# Shaping a minibinder against MalT

An arginine stands on a helix at one side of this site, its charged tip carried on a long hydrocarbon stem, near a row of largely hydrophobic strands. The site belongs to MalT, the ATP-dependent transcriptional activator of Enterobacterales, and the binder was a 70-residue miniprotein. Every structure and outcome here reflects a prediction model's reading of the interface, and none was measured in a laboratory.

Target sequence: MLIPSKLSRPVRLQNTVVRERLLTKLASAGNYRLVLVNGPAGYGKTTLLAQWAEENAHLGWFSLDESDNQPERFASYLIAALQQATGGHCSKSEAMSQKHQYATLSALFAQLFIELSDWSAPLCLVIDDYHLITNAQIHEAMRFFLRHQPDNLTVILLSRTLPPTGHR

Starting binder: MRDYEELFEILREIFKTDPDLLDSDGYLKYGDDYYKLVYDPDDEDVVYVEYKNDDGEKVVINFKVLLINI

A model of the two together, with the target as the first chain:
């Protein structure tokens, strides 16, 4: 049920302007649990991360759309992205998410962290268009995720400025 | 140097916090949690997150955030 293109990182276009100053800042991203990349639509957030991603061996990419504002769908894509980034290291968590064999998103993520405890290499998860998430259950689960994630995992959220009317 | 309004907008977007719910210590409420953003004085691109639960207990903050505005 997962759409493969939502798990694919963007292709770097030839002749794209290299933003060396921003790439230098991203070079230290692995020292952080969370990286927030903020900017208006069309300001090159995705292109920047695609350029940066060329140098990272274990990177999962999840491109959101409005349908991902459902907790189970969000969690399935997130875990699939990490399953791809690790070459299949999260198989129990992926099965649990696909079969909805969990009581809460936080319980599912706790199992994911148990599986990732054996993963020693640096690992990155990019979530593109995170501003599309308005569901409180997802935000609560992501707060748990960010607090308890393994030290070798970096979460990178790409987001744009809040629309004036989007309080939900 | 970034102002706190920009940082609050980013985290409000991510966590859907209500900016009108600042307590006297500058914490924002989201669900049952309160949290505060503290800029690193030596690196304007770095923010620390402090948490305080609704019982007023400060939860240890074990991570820092890299903030990149484009």
């Amino acid at each position: 049920m997962l759409i493969p293109s939502k798990l694919s990182r963007p292709v770097r276009l030839q002749n794209t302007v290299v933003r060396e100053r921003l790439l230098t800042k991203l070079a230290s991203a692995g020292n952080y649990r969370l990286v927030l990349v903020n900017g208006p639509a069309g300001y090159g957030k995705t292109t920047l991360l695609a350029q940066w991603a060329e140098e990272n061996a274990h990177l999962g990419w999840f491109s959101l759309d409005e349908s991902d504002n459902q907790p189970e769908r969000f969690a399935s894509y997130l875990i699939a992205a990490l399953q791809q980034a690790t070459g299949g290291h999260c198989s129990k968590s992926e099965a649990m998410s696909q079969k909805h064999q969990y009581a809460t998103l936080s319980a599912l993520f706790a199992q994911l962290f148990i599986e990732l405890s054996d993963w020693s290499a640096p690992l990155c998860l990019v979530i593109d268009d995170y501003h599309l998430i308005t569901n409180a259950q997802i935000h609560e689960a992501m707060r748990f995720f960010l607090r308890h994630q393994p030290d070798n995992l970096t979460v990178i959220l790409l987001s744009r400025t809040l629309p004036p009317t989007g309080h939900r | 140097m970034r102002d706190y309004e920009e940082l609050f907008e980013i985290l409000r977007e991510i966590f859907k916090t209500d900016p009108d719910l600042l307590d006297s210590d500058g914490y924002l409420k989201y669900g049952d949690d309160y949290y505060k953003l503290v800029y690193d004085p030596d690196d304007e691109d770095v923010v620390y997150v402090e948490y305080k639960n609704d019982d007023g207990e400060k939860v240890v903050i074990n991570f820092k955030v890299l903030l990149i505005n484009i």

Each round made one or more replacements in the reference, the best design up to that point.

## The fourth strand and the first helix

In round 1, the binder bearing L66A was predicted to stick less well than the reference. The replacement trimmed a leucine on the binder's fourth strand to a methyl group. Neither design could be placed reliably on the target, so contacts could not explain the difference, and the starting binder stayed.

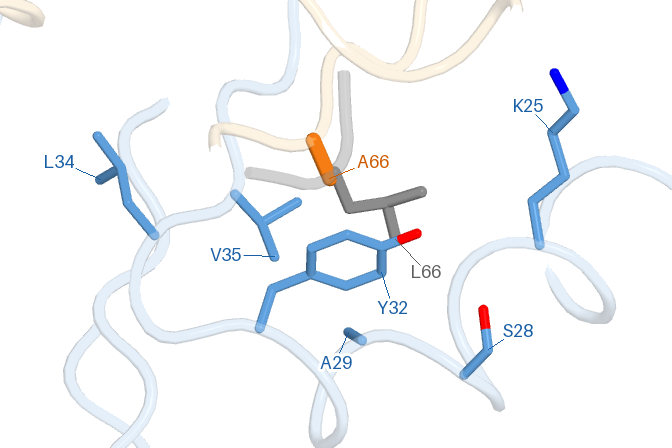
L66A near target Y32, L34 and V35, with the old side chain gray, the new one orange and target residues blue. The close-ups each come from a single predicted structure, whose polar contacts are dashed; a bond that most other predictions lack is treated as absent in the text.

When E13K was applied in round 2, contact with the target was predicted to strengthen greatly. The binder now took a defined position, with K13 of its first helix resting against the target's H139. The target's acidic E140 follows that histidine, so exchanging a negative charge for a positive one may have suited the neighborhood, although no salt bridge from K13 appeared. This design became the reference.

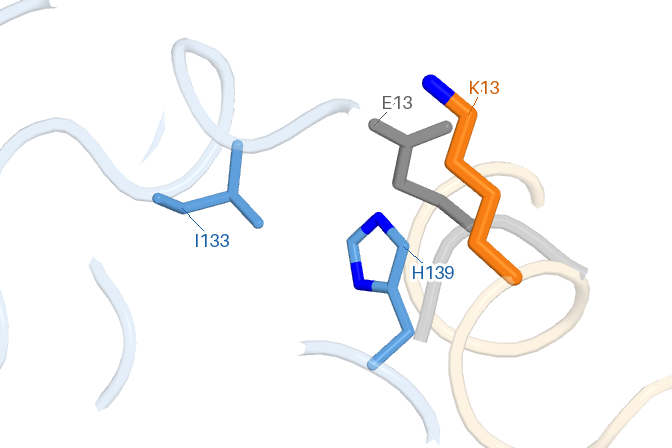
E13K in an overlay of the two binders, beside target I133 and H139.

Round 3 combined I14L, D45R and L67M, and the predicted binding outlook was negative. Binder I14 had lain against the target's Y130 and R143. Leucine kept Y130 and the backbone hydrogen bond to R143, but traded packing against that arginine for the target's L146. In a binder loop, R45 gave up aspartate's salt bridge to target K25, while M67 still met target L36. Binder K64 also lost its backbone bond to target R33. No single replacement could be blamed, and all were discarded.

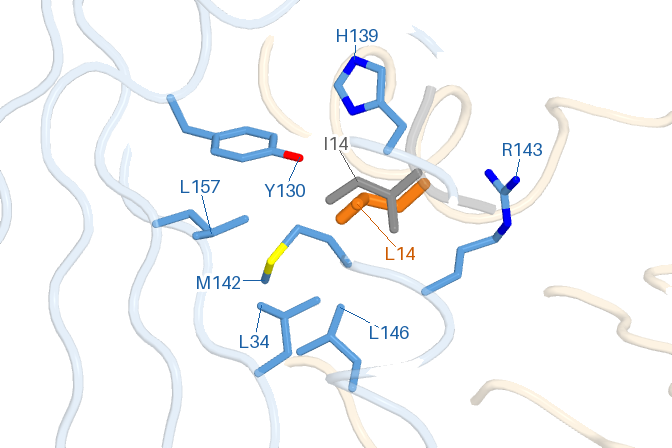
I14L among target Y130, M142, R143 and L146.

Where I68V was made in round 4, computed affinity was roughly preserved. Valine, one carbon shorter, let go of the target's L26 but still touched V37 and kept the backbone hydrogen bonds to target L36 and N38. Pairing between strands probably mattered more here than the extra reach. With no clear gain, the reference kept isoleucine.

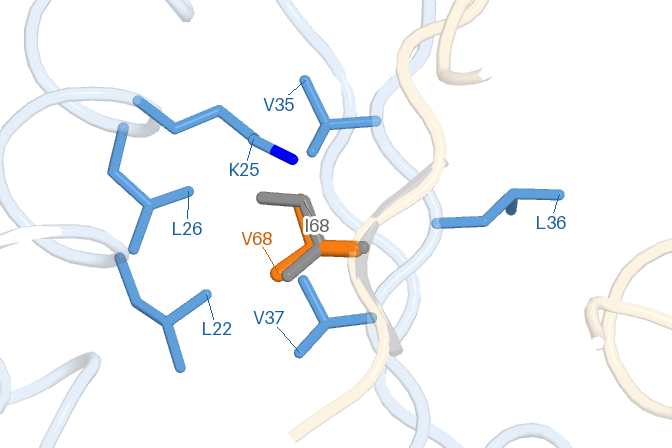
I68V beside target L26, L36 and V37.

The binder bearing I14A, in round 5, was expected to stick far less well than the reference, and the model could no longer settle on a placement. Alanine could hardly fill the space that isoleucine occupied between the target's Y130 and the stem of R143, which suggested that this contact anchored the helix.

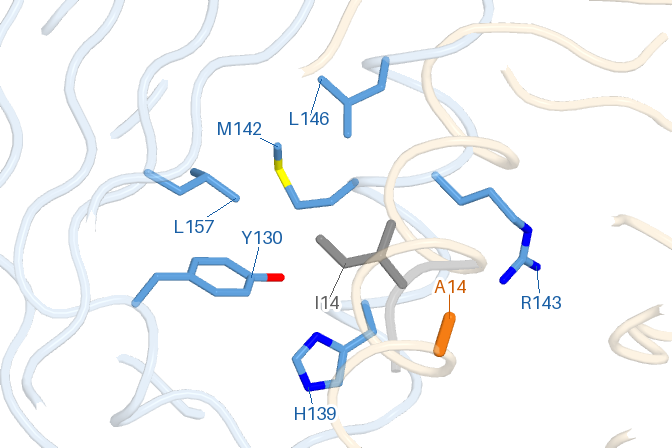
I14A superposed near target Y130, M142 and R143.

## The strand edge and the neighboring loop

When K64M was applied in round 6, predicted contact weakened sharply, leaving no dependable binding position. On the binder's fourth strand, K64 had leaned on the target's Y32 and made a backbone hydrogen bond with R33. Methionine offers a similarly long, flexible chain without the charge, hinting that length alone was insufficient.

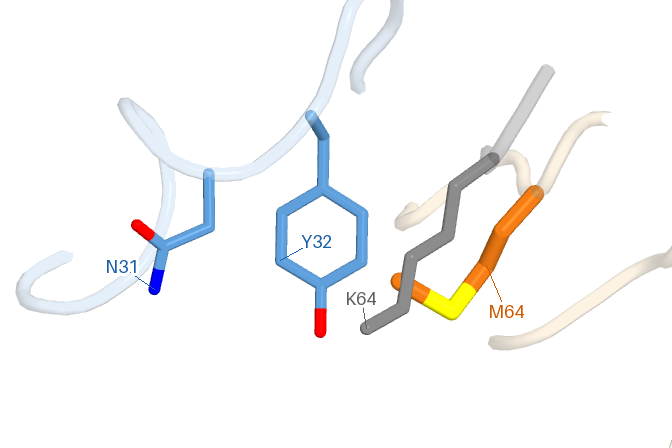
K64M superposed near target N31 and Y32.

Round 7 brought K13R, D45L and V65P together, with a strongly negative predicted outlook and no reliable placement. In the reference, binder K13 touched target H139, D45 paired with target K25, and V65 lay against target L34 and L36. Leucine cannot form a salt bridge, and proline tends to disrupt strands, but the round could not separate these effects from that of the arginine.

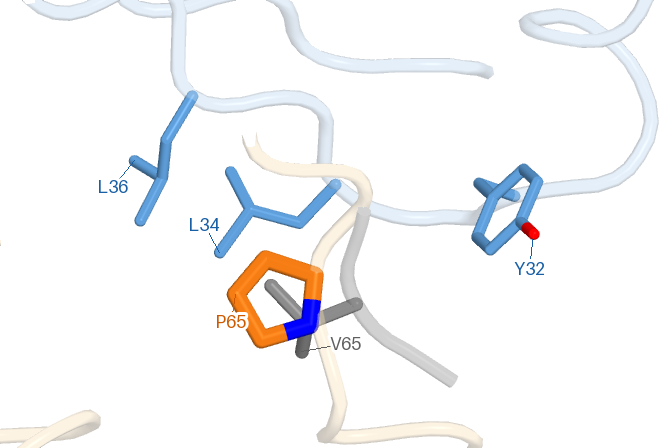
V65P near target Y32, L34 and L36.

Where K64L was made in round 8, modelled affinity fell steeply, and the binder's position again became uncertain. Leucine could in principle have supplied both a surface for the target's Y32 and the backbone bond to R33. As with methionine, the missing charged tip was a possible cause.

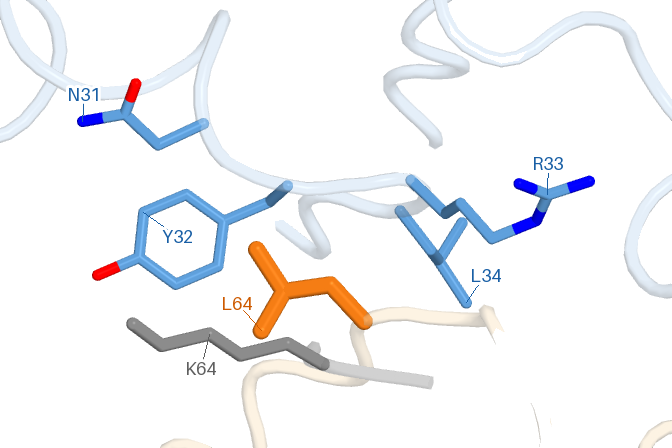
K64L superposed near target Y32, R33 and L34.

In round 9, the binder bearing D45E was predicted to stick less well than the reference. Glutamate retained the salt bridge to the target's K25, and binder R2 even moved away from the like-charged target R21, so the contacts did not account for the decline. The shorter aspartate may simply have suited the binder's loop better.

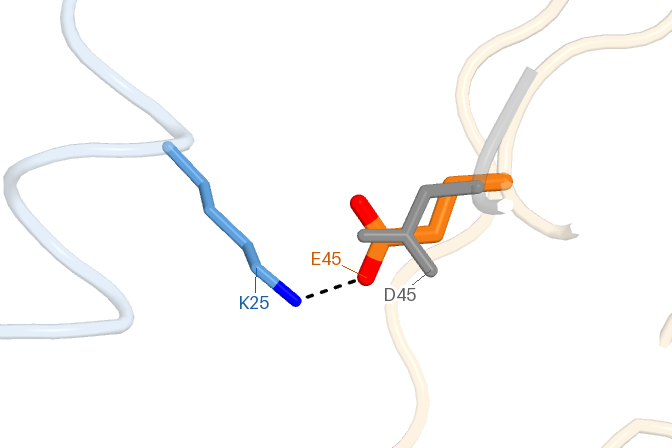
D45E beside target K25.

## Where helix and strand meet the target

When L11M was applied in round 10, contact was expected to weaken greatly. Leucine on the binder's helix had rested on the target's L36, whereas methionine found no consistent partner. The whole binder shifted, with its L7 leaving target L36 and its I10 leaving target Y130. Leucine's branched shape seemed to help hold the helix in register.

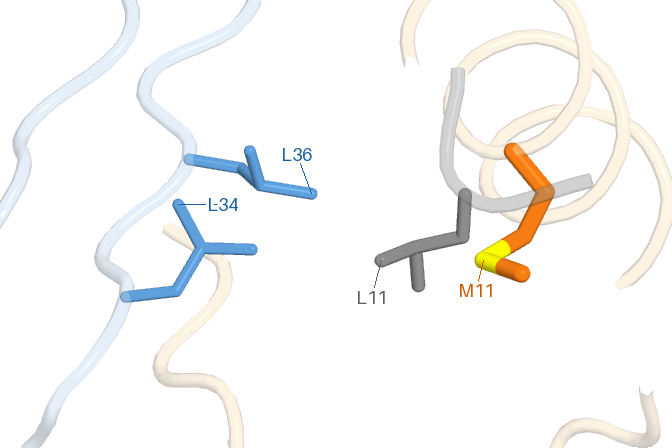
L11M near target L34 and L36.

For I14K, in round 11, the predicted outlook was strongly negative, and no trustworthy placement remained. Lysine would have put a positive charge where isoleucine met the target's Y130 and the already positive R143. Taken with the alanine result, this suggested a need for both bulk and hydrophobic character.

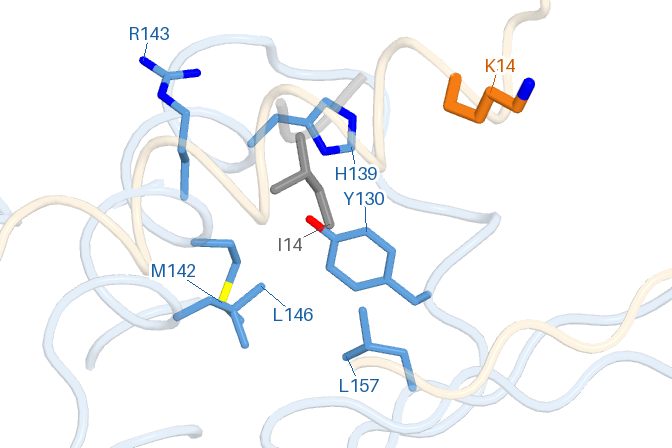
I14K superposed near target Y130, R143 and L146.

Where K64I was made in round 12, computed affinity dropped heavily, and the model again failed to seat the binder. Isoleucine generally favors strands, yet it could not stand in for lysine beside the target's Y32. Differently shaped hydrophobic residues had now fared alike, pointing to lysine's charge or polarity, though no contact showed why.

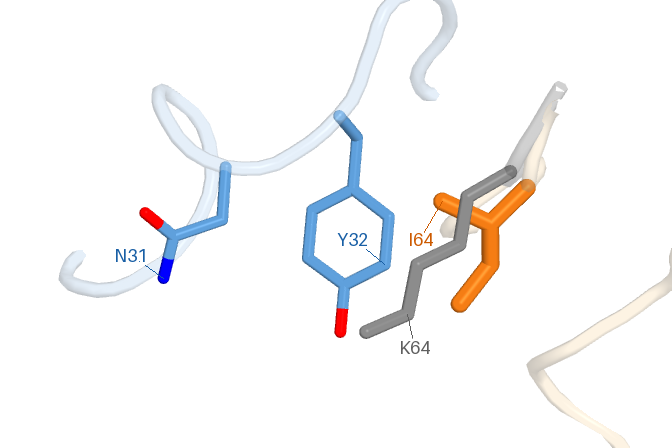
K64I superposed near target N31 and Y32.

The binder bearing L67V, in round 13, was predicted to stick less well than the reference. Leucine on the fourth strand had sat against the target's L36, which the shorter valine only grazed. Binder K64 also lost its backbone bond to target R33, so reduced reach may have loosened the strand further along. The reference still carried E13K alone.

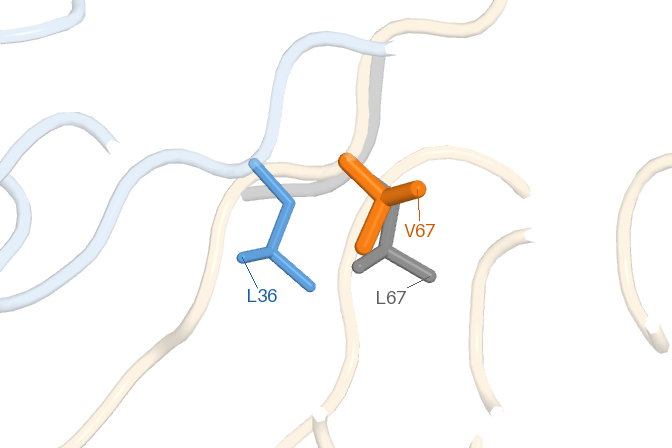
L67V beside target L36.

## Around the target's arginines and along its strand

When Y30D was applied in round 14, contact was predicted to strengthen greatly. Tyrosine on the binder's first strand had made no lasting contact with the target, whereas aspartate formed a salt bridge with the target's R143. Binder I14 already lay against that arginine, and a carboxylate plausibly complemented this by satisfying the charged tip. Y30D joined E13K in the new reference.

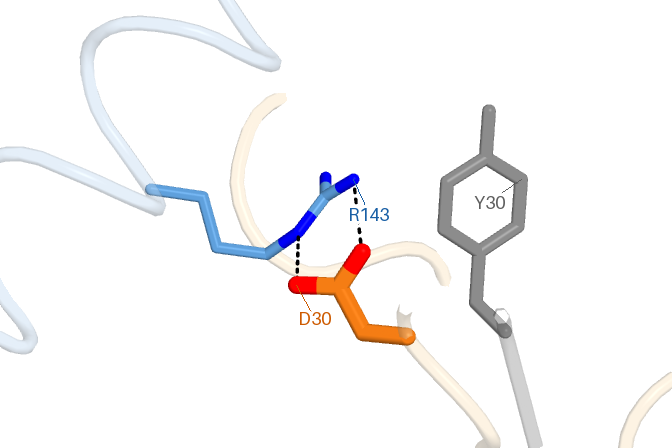
Y30D in an overlay of the two binders, beside target R143.

For T17P, in round 15, the predicted outlook was negative. Neither residue at this binder loop position touched the target consistently. Binder K16 moved away from the like-charged target R143, which would ordinarily help, so the contacts left the result unexplained. Proline may have constrained the loop awkwardly, and threonine stayed.

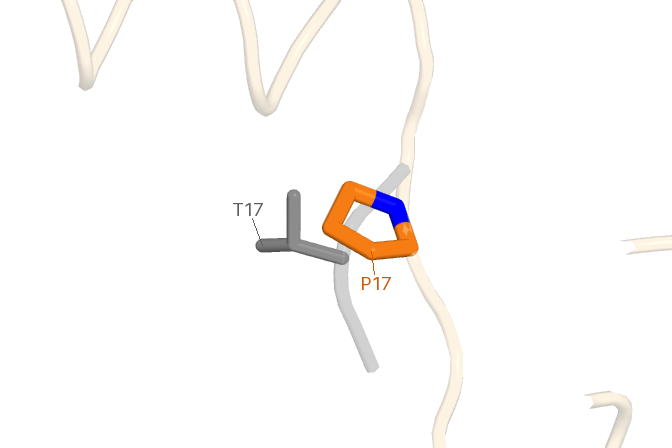
T17P, with no target residue near enough to be drawn.

Where D33E, Y51F and N69Q were made together in round 16, modelled affinity climbed. On the binder's second and third strands, E33 kept the salt bridge to the target's R147 and F51 still lay against that arginine. On the fourth, Q69 retained asparagine's hydrogen bond to target N38 while also bonding to its backbone and nestling against it. Elsewhere, binder K64 gained a backbone bond to target L34, and binder I61 and I68 reached target R33 and L22, respectively, although binder F15 left target L146. Closer strand pairing may explain the gain, but no single replacement could be credited. All three entered the reference.

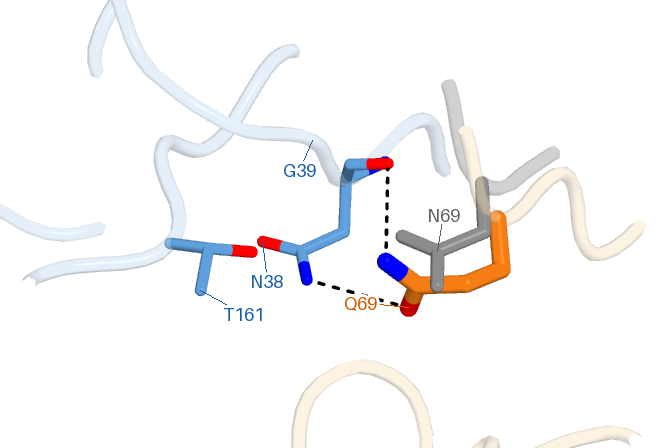
N69Q beside target N38, G39 and T161.

In round 17, the binder bearing L11V was expected to stick less well than the reference. Valine only brushed the target's L36, while binder L7 lost target V37 and binder I14 lost target M142. Since methionine had also fallen short here, the fit appeared to depend on leucine's combination of length and branching.

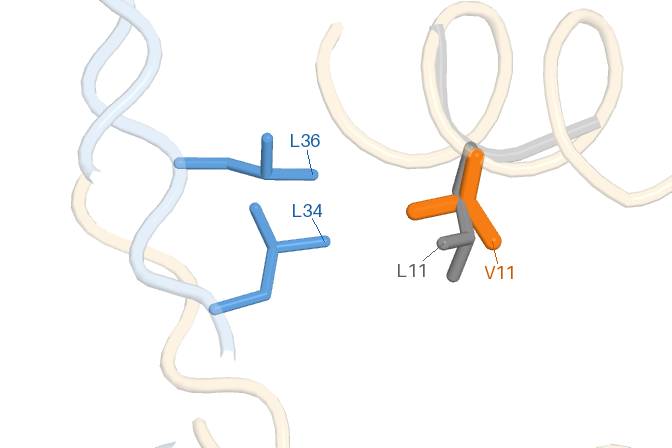
L11V near target L34 and L36.

## The whole interface

The best design was the reference from round 16, carrying E13K, Y30D, D33E, Y51F and N69Q. Its interface was modelled with confidence, and it was predicted to bind far better than the start.

Final binder: MRDYEELFEILRKIFKTDPDLLDSDGYLKDGDEYYKLVYDPDDEDVVYVEFKNDDGEKVVINFKVLLIQI

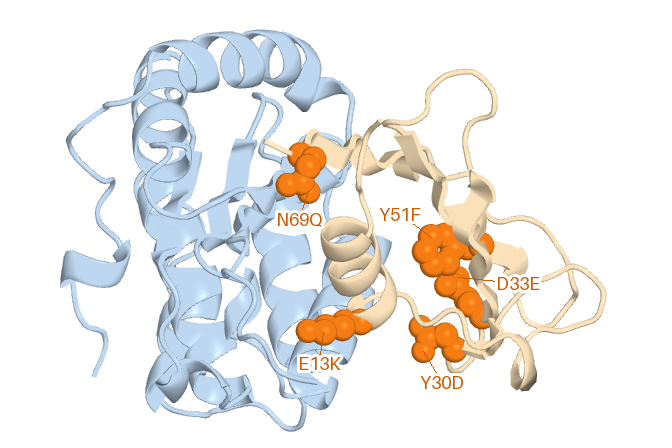
The final complex, with the target pale blue, the binder pale orange and side chains that differ from the start as orange spheres.

The predictions favored a binder strand that paired through its backbone with the target from R33 to N38, beside a helix that covered hydrophobic side chains. Target L36 was best served by leucines at binder positions 11 and 67, and the space between target Y130 and R143 by isoleucine at 14. Binder position 68 accepted either isoleucine or valine.

Around that core, the predictions favored lysine at binder position 13, by target H139, and at 64, by target Y32. Acidic side chains suited the target's positive residues: aspartate at 30 for R143, aspartate at 45 for K25, and a carboxylate at 33 for R147. Glutamate at 33, phenylalanine at 51 and glutamine at 69 were supported only as a set.

The changes to avoid, by these predictions, were a small or positively charged residue at binder position 14, a hydrophobic one at 64, valine at 11 or 67, methionine at 11, glutamate at 45 and proline at 17. Even conservative replacements often lowered predicted affinity, so this target appeared to select for exact shape as well as chemistry.